A helical surface that mixes exposed nonpolar side chains with charged ones poses a double problem: a binder must shield the hydrocarbon from water while leaving each charge solvated or paired. Here that surface belongs to a sulfurtransferase TusA family protein from Atopobiaceae, and the binder is a nanobody.

Target sequence: METLDARGLSCPEPVVMMSRALEKKPDFCRMVVDAPAPRENVTRYAEHQGYQVSMSESDGEWTLDVTKA

Starting nanobody: EVQLLESGGGEVQPGGSLRLSCAASGFTLSDYYMSWYRQAPGKQREWVSTILRGGDTFYAESVKGRFTISRDNAKNTLYLQMSSLRAEDTAVYYCAKDVLPSYDSPRLYTSWGQGTLVTVKP

Predicted complex (target, then binder):
Amino acid sequence: METLDARGLSCPEPVVMMSRALEKKPDFCRMVVDAPAPRENVTRYAEHQGYQVSMSESDGEWTLDVTKA
Amino acid sequence: EVQLLESGGGEVQPGGSLRLSCAASGFTLSDYYMSWYRQAPGKQREWVSTILRGGDTFYAESVKGRFTISRDNAKNTLYLQMSSLRAEDTAVYYCAKDVLPSYDSPRLYTSWGQGTLVTVKP
Repeated sequence: METLDARGLSCPEPVVMMSRALEKKPDFCRMVVDAPAPRENVTRYAEHQGYQVSMSESDGEWTLDVTKA
Repeated sequence: EVQLLESGGGEVQPGGSLRLSCAASGFTLSDYYMSWYRQAPGKQREWVSTILRGGDTFYAESVKGRFTISRDNAKNTLYLQMSSLRAEDTAVYYCAKDVLPSYDSPRLYTSWGQGTLVTVKP
């Protein structure tokens, strides 16, 4: 399991990273983002691919836990 | 040799529409993440829209609902349909081929076209 660090990245980079990760059809993937736009775009993409997303927030950062539904 | 040739730019009144085209050569367009960017005079280049290899599309908030990215894989061509154009959309629009060197990289490699000018008259 790897945690993808997308902090400091601008769109479209975080969603591109997630799309590459999900091409491998993992059971679980985690990404850290630091802005609302990547948070929303990555979540929408992962859900469109059939994954569930849960998130936790700490200090202006979000950790997105992406799990097979 | 990778080449990206944008076209379809021009002058338009507010509320008008334009369709931008980007003819790609030297690679198969659907094998890559493809994007549109724009740059207004004196401003930094900003991201407009991306289409992923699987066809999912993403848009900057400033253009969401007004612009549509698409591609025609048989013609190896990327499109940007622009509608409800506003003065702030005036910019040179660039087609970009994005290549992520690894999925943990903080920066995409980008190949750019020469751009096509869109001018929305006030």

Numbering runs sequentially along each chain and follows no antibody scheme. All structures are modelled, and every verdict on binding is a prediction drawn from them, with nothing measured.

At the start, the nanobody's CDR2 lies against the target around R44 and Y45, framework W47 covers target C11 and P12, and CDR1 meets target V16. CDR3 spans target E2, L4 and the helix from E13 to R20. Every mutation is in the nanobody, and each variant is compared with the reference, the best design so far.

## Variant 1: F58N/S105W

F58N in CDR2, combined with S105W in CDR3, is predicted to be severely damaging. In the reference, the F58 ring sits among target V15, N41, R44 and Y45, while S105 has no stable partner. The variant cannot be placed reliably on the target, so its contacts are unknown. A small polar amide is probably a poor substitute for the ring, although the bulky tryptophan may share the blame.

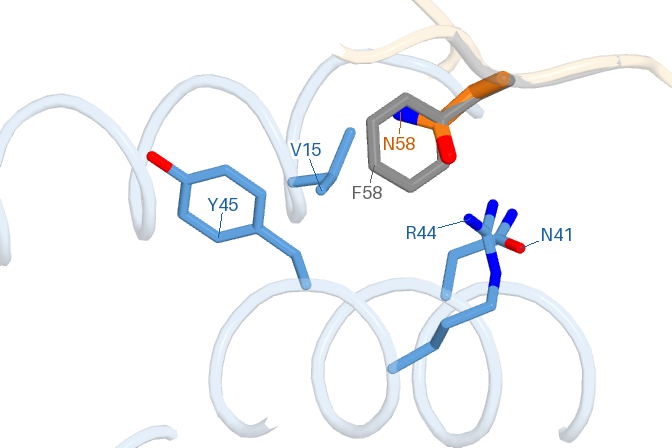
F58N laid onto the reference pose beside target V15, N41, R44 and Y45, with the old side chain gray, the new one orange and target residues blue. These views use one predicted model apiece and draw its polar contacts as dashes; the text counts only contacts that most of the models share.

## Variant 2: D104Y/P106G

The CDR3 pair D104Y/P106G is predicted to be advantageous and becomes the reference. D104 has no lasting contact, whereas Y104 lies against target E2 and L4 and hydrogen-bonds to E2. Position 106 only grazes the target, before and after. Binder Y103 also gains target A21, and binder L108 gains target P12 and V16. Replacing a carboxylate with a ring that can donate a hydrogen bond to glutamate is a plausible source of the gain, but the two mutations are not separated.

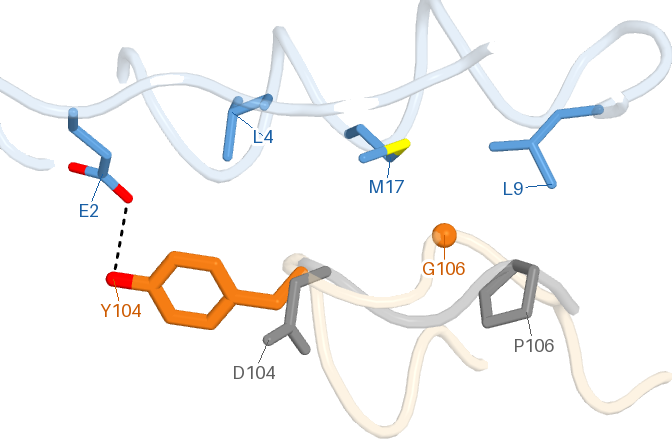
D104Y/P106G with target E2, L4, L9 and M17.

## Variant 3: Y103P/Y104S

Y103P/Y104S in CDR3 is predicted to be tolerated, with essentially no change, so the reference stays. Both tyrosines give up their hydrogen bonds to target E2 and their contact with L4. P103 retains only target R20, and S104 merely brushes M17. Meanwhile, the backbone of binder T57 gains a hydrogen bond to target R44. The contacts do not fully explain why so much loss costs so little, but the bonds to E2 appear dispensable.

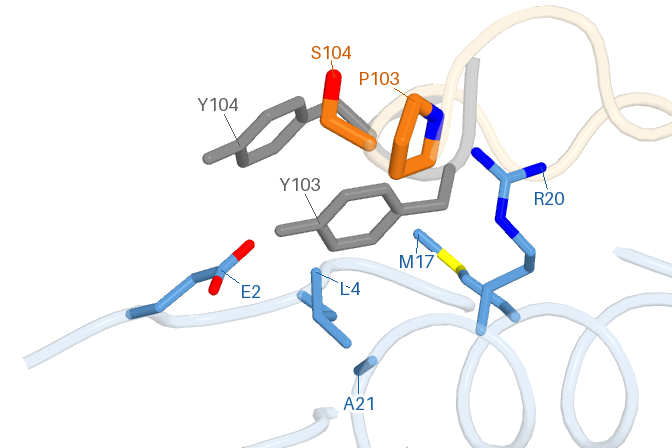
Y103P/Y104S with target E2, L4, M17, R20 and A21.

## Variant 4: L52F/T57S

In CDR2, L52F/T57S is predicted to be strongly damaging. L52 rests on target Y45, and the larger F52 reaches V15, V16 and S19 as well. Position 57 stays at the fringe of target R44. Binder Y33 gains a hydrogen bond to target S19, but binder D56 loses its packing against Y45. The ring may crowd a space that leucine already fits: touching more residues need not mean fitting better.

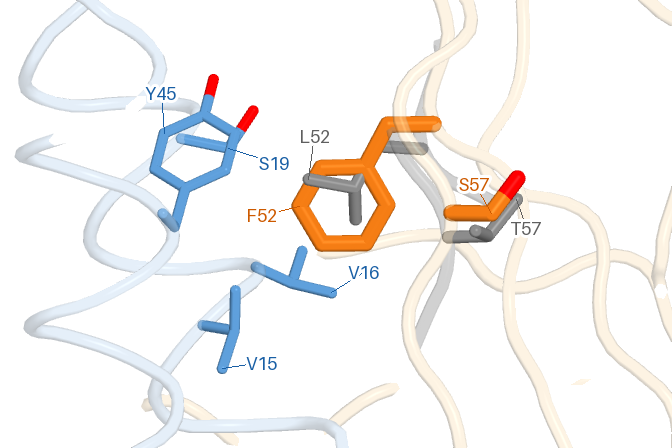
L52F/T57S with target V15, V16, S19 and Y45.

## Variant 5: Y103V

On its own, the CDR3 mutation Y103V is predicted to be advantageous, and it is carried forward. Valine surrenders the hydrogen bond to target E2, keeps L4, R20 and A21, and adds M17. The backbone bond from binder T57 to target R44 also appears. A compact nonpolar side chain seems to suit this largely aliphatic patch better than a long phenol, whose hydrogen bond must compete with water.

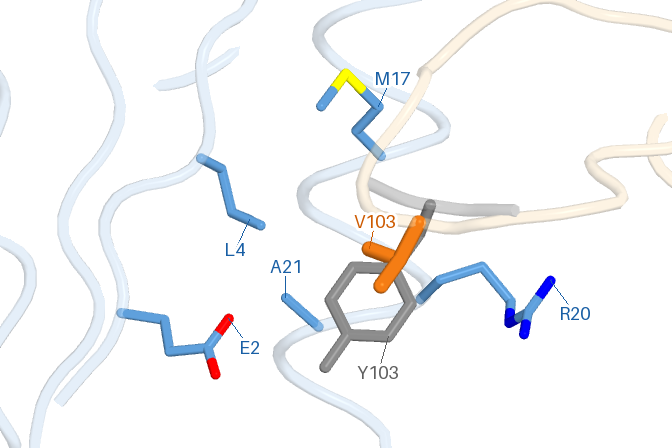
Y103V with target E2, L4, M17, R20 and A21.

## Variant 6: T57Q/F58W

The CDR2 variant T57Q/F58W is predicted to be highly damaging. Q57 loses the backbone bond to target R44, and W58 keeps V15, N41 and Y45 but also lets go of R44. Over in CDR3, L100 separates from target M17 and R20. Such distant losses suggest that the nanobody shifts, perhaps to accommodate the larger indole, though the glutamine could contribute.

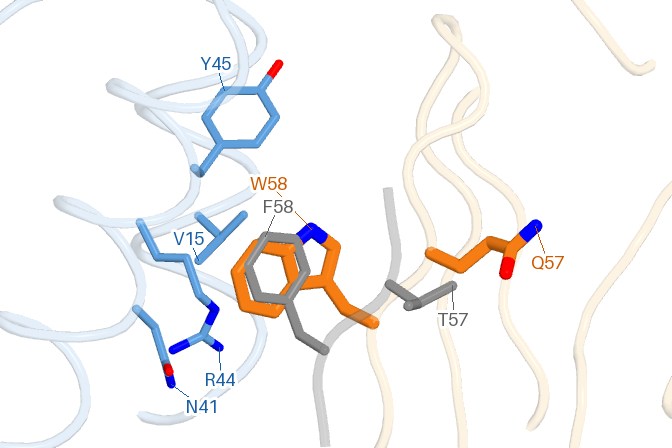
T57Q/F58W with target V15, N41, R44 and Y45.

## Variant 7: Y33F/F58R

Pairing Y33F in CDR1 with F58R in CDR2 is predicted to be severely damaging. Y33 normally touches target V16, and F58 occupies its niche by Y45, but the variant has no trustworthy modelled placement. Arginine would bring a positive charge next to target R44 and remove a nonpolar ring, making it the likelier cause.

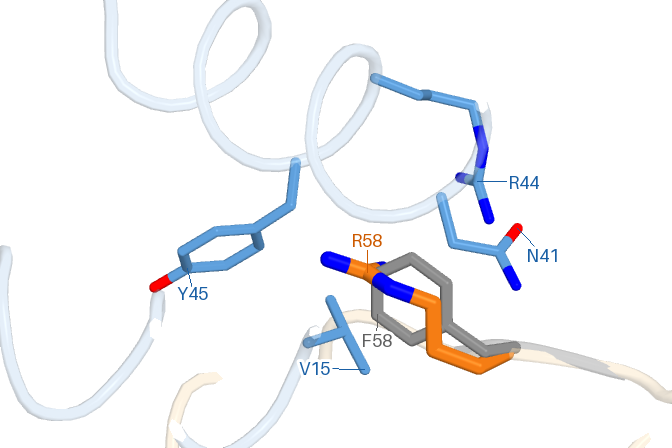
F58R laid onto the reference pose, with target V15, N41, R44 and Y45.

## Variant 8: R53K/F58S

R53K/F58S, both in CDR2, is predicted to be very damaging. In the reference, R53 forms a salt bridge with target E23; in the variant, the binding geometry is too uncertain to read. Lysine preserves the charge, whereas serine leaves almost nothing of F58 to cover target V15 and Y45. Loss of the ring is the simpler explanation, although it is not tested alone.

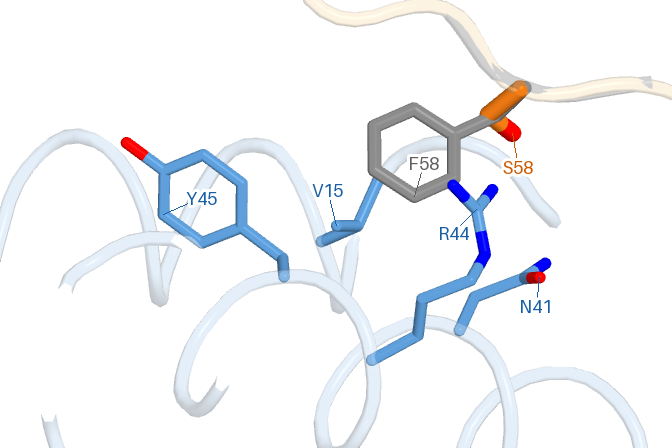
F58S laid onto the reference pose, with target V15, N41, R44 and Y45.

## Variant 9: D98L/G106P

Together, D98L and G106P in CDR3 are predicted to be advantageous, and both enter the reference. The restored proline settles against target L9 and M17, which glycine only skims. Position 98 remains marginally in touch with target P12. Binder Y33 gains packing and a hydrogen bond with target S19, while binder T57 loses its bond to R44 and binder L108 leaves P12.

Proline may add nonpolar contact and stiffen the loop, and leucine removes a charge near the interface. Neither can claim the gain, particularly as proline was removed in the advantageous variant 2.

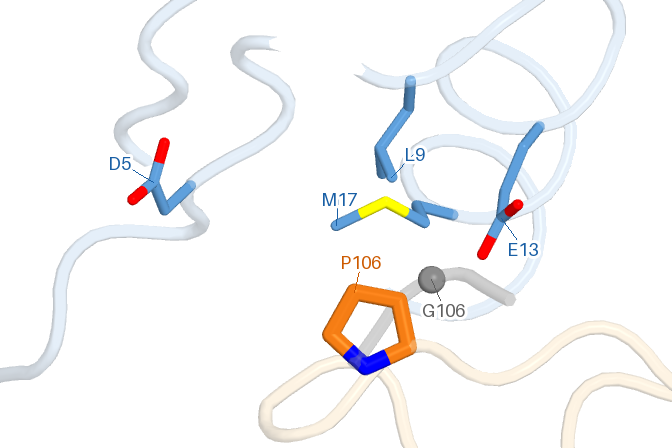
G106P with target D5, L9, E13 and M17.

## Variant 10: L100I/P106T

L100I/P106T in CDR3 is predicted to be damaging. I100 keeps target V16 and R20 but loses M17 and the backbone hydrogen bond to R20. T106 holds neither L9 nor M17. Binder V103 also loses M17, and binder Y104 loses target L4. The two β-branched replacements may reshape the loop so that it no longer wraps the target's methionine.

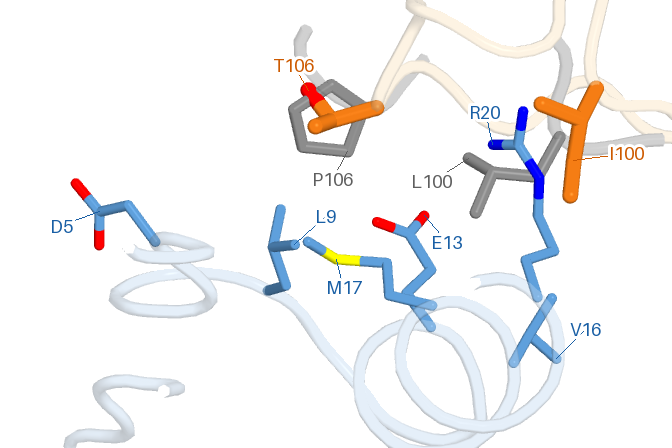
L100I/P106T with target D5, L9, E13, V16, M17 and R20.

## Variant 11: Y33F

Y33F alone, in CDR1, is predicted to be tolerated and about neutral; it is not adopted. The ring still lies against target V16, S19 and R20, but the hydrogen bonds to S19 and E23 vanish with the hydroxyl. They probably do little more than replace bonds to water. This result also strengthens the case against F58R in variant 7.

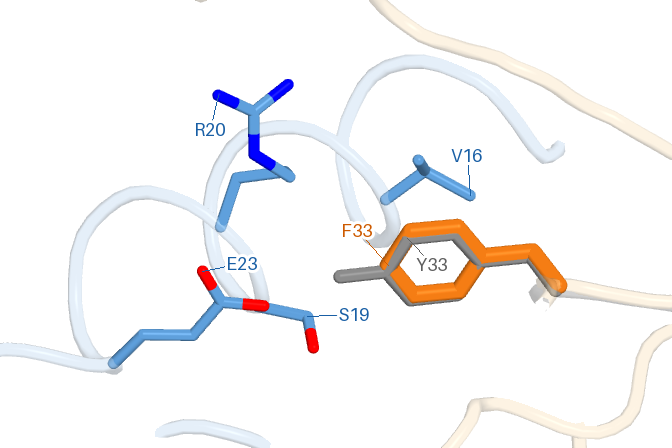
Y33F with target V16, S19, R20 and E23.

## Variant 12: T57F/L98H

Combining T57F in CDR2 with L98H in CDR3 is predicted to be damaging. Before and after, position 57 only skirts target R44, and position 98 target P12. Binder Y33 loses its hydrogen bond to target S19, but variant 11 gives that up without evident cost. The contacts therefore leave this outcome unexplained.

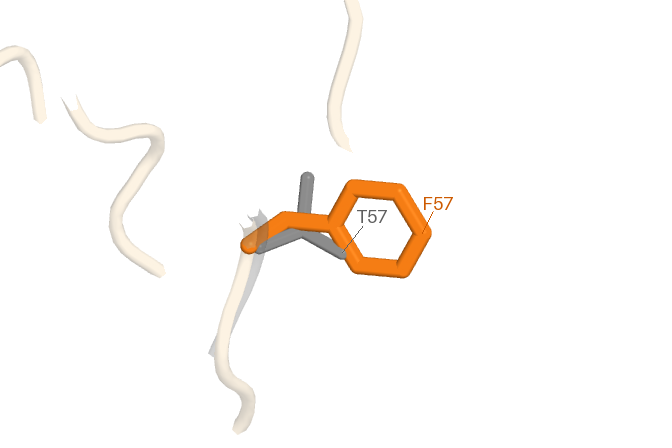
T57F, with no target residue near enough to be drawn.

## Variant 13: Y33P/T110V

Y33P in CDR1 with T110V in CDR3 is predicted to be advantageous, making this the new reference. P33 keeps target V16 and abandons S19, R20 and E23, while neither residue at 110 engages the target steadily. Binder T57 regains its backbone bond to target R44, and binder R53 is no longer close to the like charge of target R20. Less repulsion and better seating of CDR2 may outweigh the lost contacts, although an indirect effect of V110 is also possible.

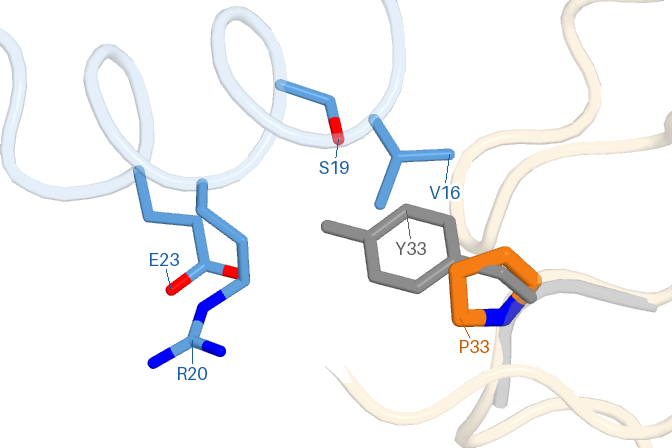
Y33P with target V16, S19, R20 and E23.

## Variant 14: R107H/L108Y

The adjacent CDR3 mutations R107H/L108Y are predicted to be damaging. R107 lightly touches target E13, and H107 has no persistent contact. Y108 rests on E13 as leucine does. Binder L100 gains packing against target R20, and binder Y104 recovers a hydrogen bond to E2 that the reference now lacks, so the contacts offer no clear cause. Removing a positive charge near E13 may matter, as may the extra bulk at 108.

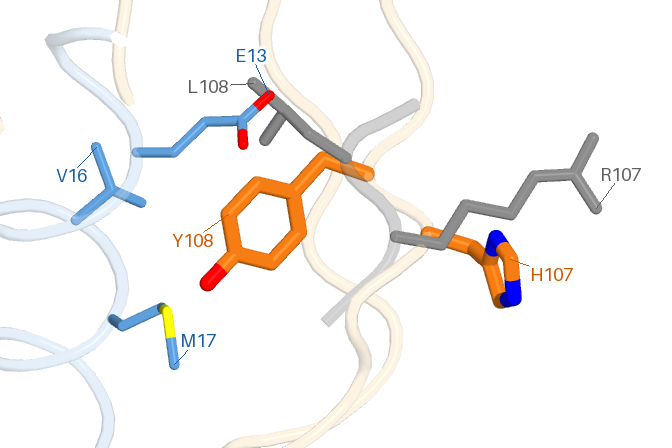
R107H/L108Y with target E13, V16 and M17.

## Variant 15: D56H/Y104A

D56H in CDR2, joined by Y104A in CDR3, is predicted to be damaging. H56 preserves the aspartate's contact with target Y45 and hydrogen bond to H48, then adds packing against H48 and a bond to Q49. The backbone of binder P101 also bonds to target R20. Alanine, however, cannot reach target E2 and L4. Uncovering that patch may outweigh the gains, or histidine may fit less well than its contacts suggest.

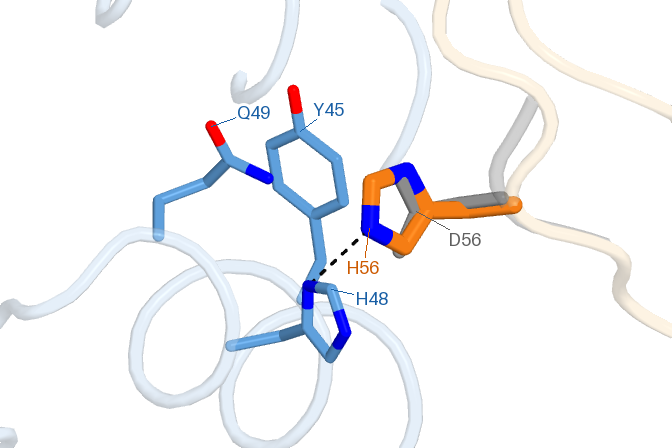
D56H with target Y45, H48 and Q49.

## Variant 16: Y104T/L108Y

Within CDR3, Y104T/L108Y is predicted to be severely damaging. Y108 keeps target E13, bonds to its backbone and adds V16, and binder L100 gains packing against R20. But T104 loses target E2 and L4, and neighbouring V103 comes away from L4 and M17. Since Y104 is replaced without evident cost in variant 3, the harm may reflect wider disruption of this version of the loop, with Y108 possibly contributing.

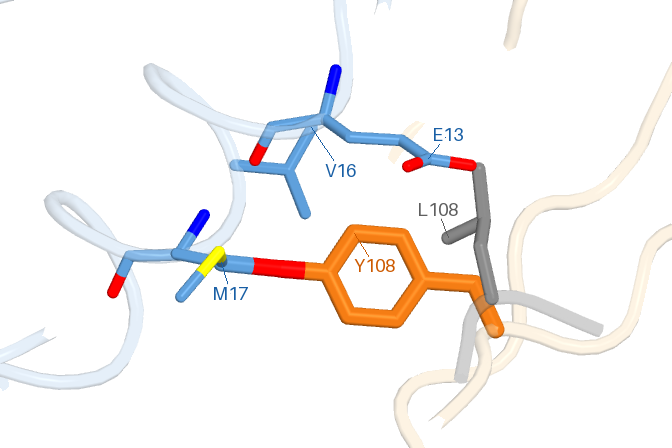
L108Y with target E13, V16 and M17.

## Variant 17: L100Q/P106N

L100Q/P106N, which puts two amides into CDR3, is predicted to be damaging. Q100 keeps target M17 and the backbone bond to R20, and adds a hydrogen bond to the M17 backbone, but loses V16. N106 leaves M17 and only brushes L9 and E13. Binder V103 loses M17 too, while the backbone of binder P101 bonds to R20. The added hydrogen bonds apparently fail to repay the lost nonpolar cover.

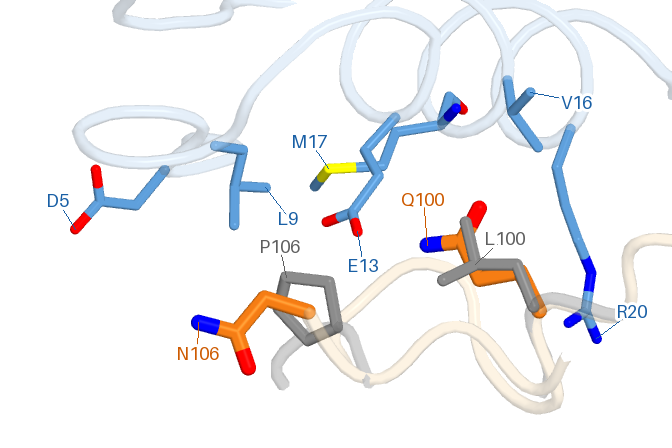
L100Q/P106N with target D5, L9, E13, V16, M17 and R20.

## The resulting design

Variant 13 is the best design overall and is predicted to bind far better than the start. It carries Y33P/D98L/Y103V/D104Y/T110V, with the original proline back at 106, and its interface is modelled with confidence.

Final nanobody: EVQLLESGGGEVQPGGSLRLSCAASGFTLSDYPMSWYRQAPGKQREWVSTILRGGDTFYAESVKGRFTISRDNAKNTLYLQMSSLRAEDTAVYYCAKLVLPSVYSPRLYVSWGQGTLVTVKP

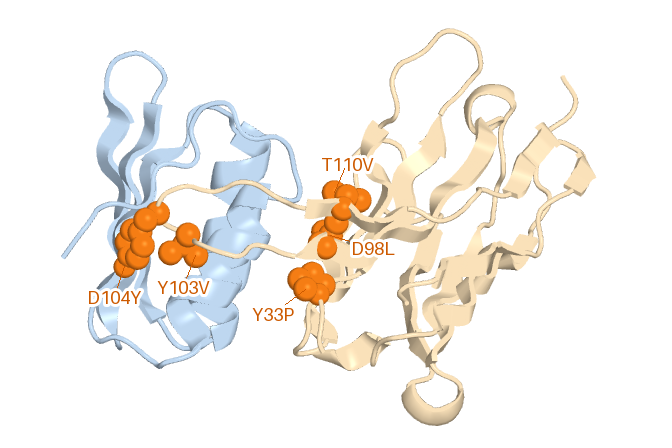
The whole final complex, with the target pale blue, the nanobody pale orange and side chains that differ from the start as orange spheres.

## What this target asks of a binder

The predictions favor two nonpolar anchors. In CDR2, F58 fits among target V15, N41, R44 and Y45, supported by L52. Every variant replacing either is strongly disfavored, although each carries a second mutation. In CDR3, aliphatic L100, V103 and P106 surround target M17 and extend to V16, L4 and L9, while aromatic Y104 covers E2 and L4.

Around these anchors, the favored design keeps binder W47 and T50 against target P12, compact P33 against V16, and L108 against E13. Its polar links include binder R53 to target E23, D56 to H48, and the backbones of T57 and L100 to R44 and R20, respectively; their individual worth is untested.

The predictions argue against polar, charged or larger residues at 58, aromatic bulk at 52 or 108, and loop changes that uncover target M17. On this surface, they favor well-fitted nonpolar packing over extra hydrogen bonds gained at its expense.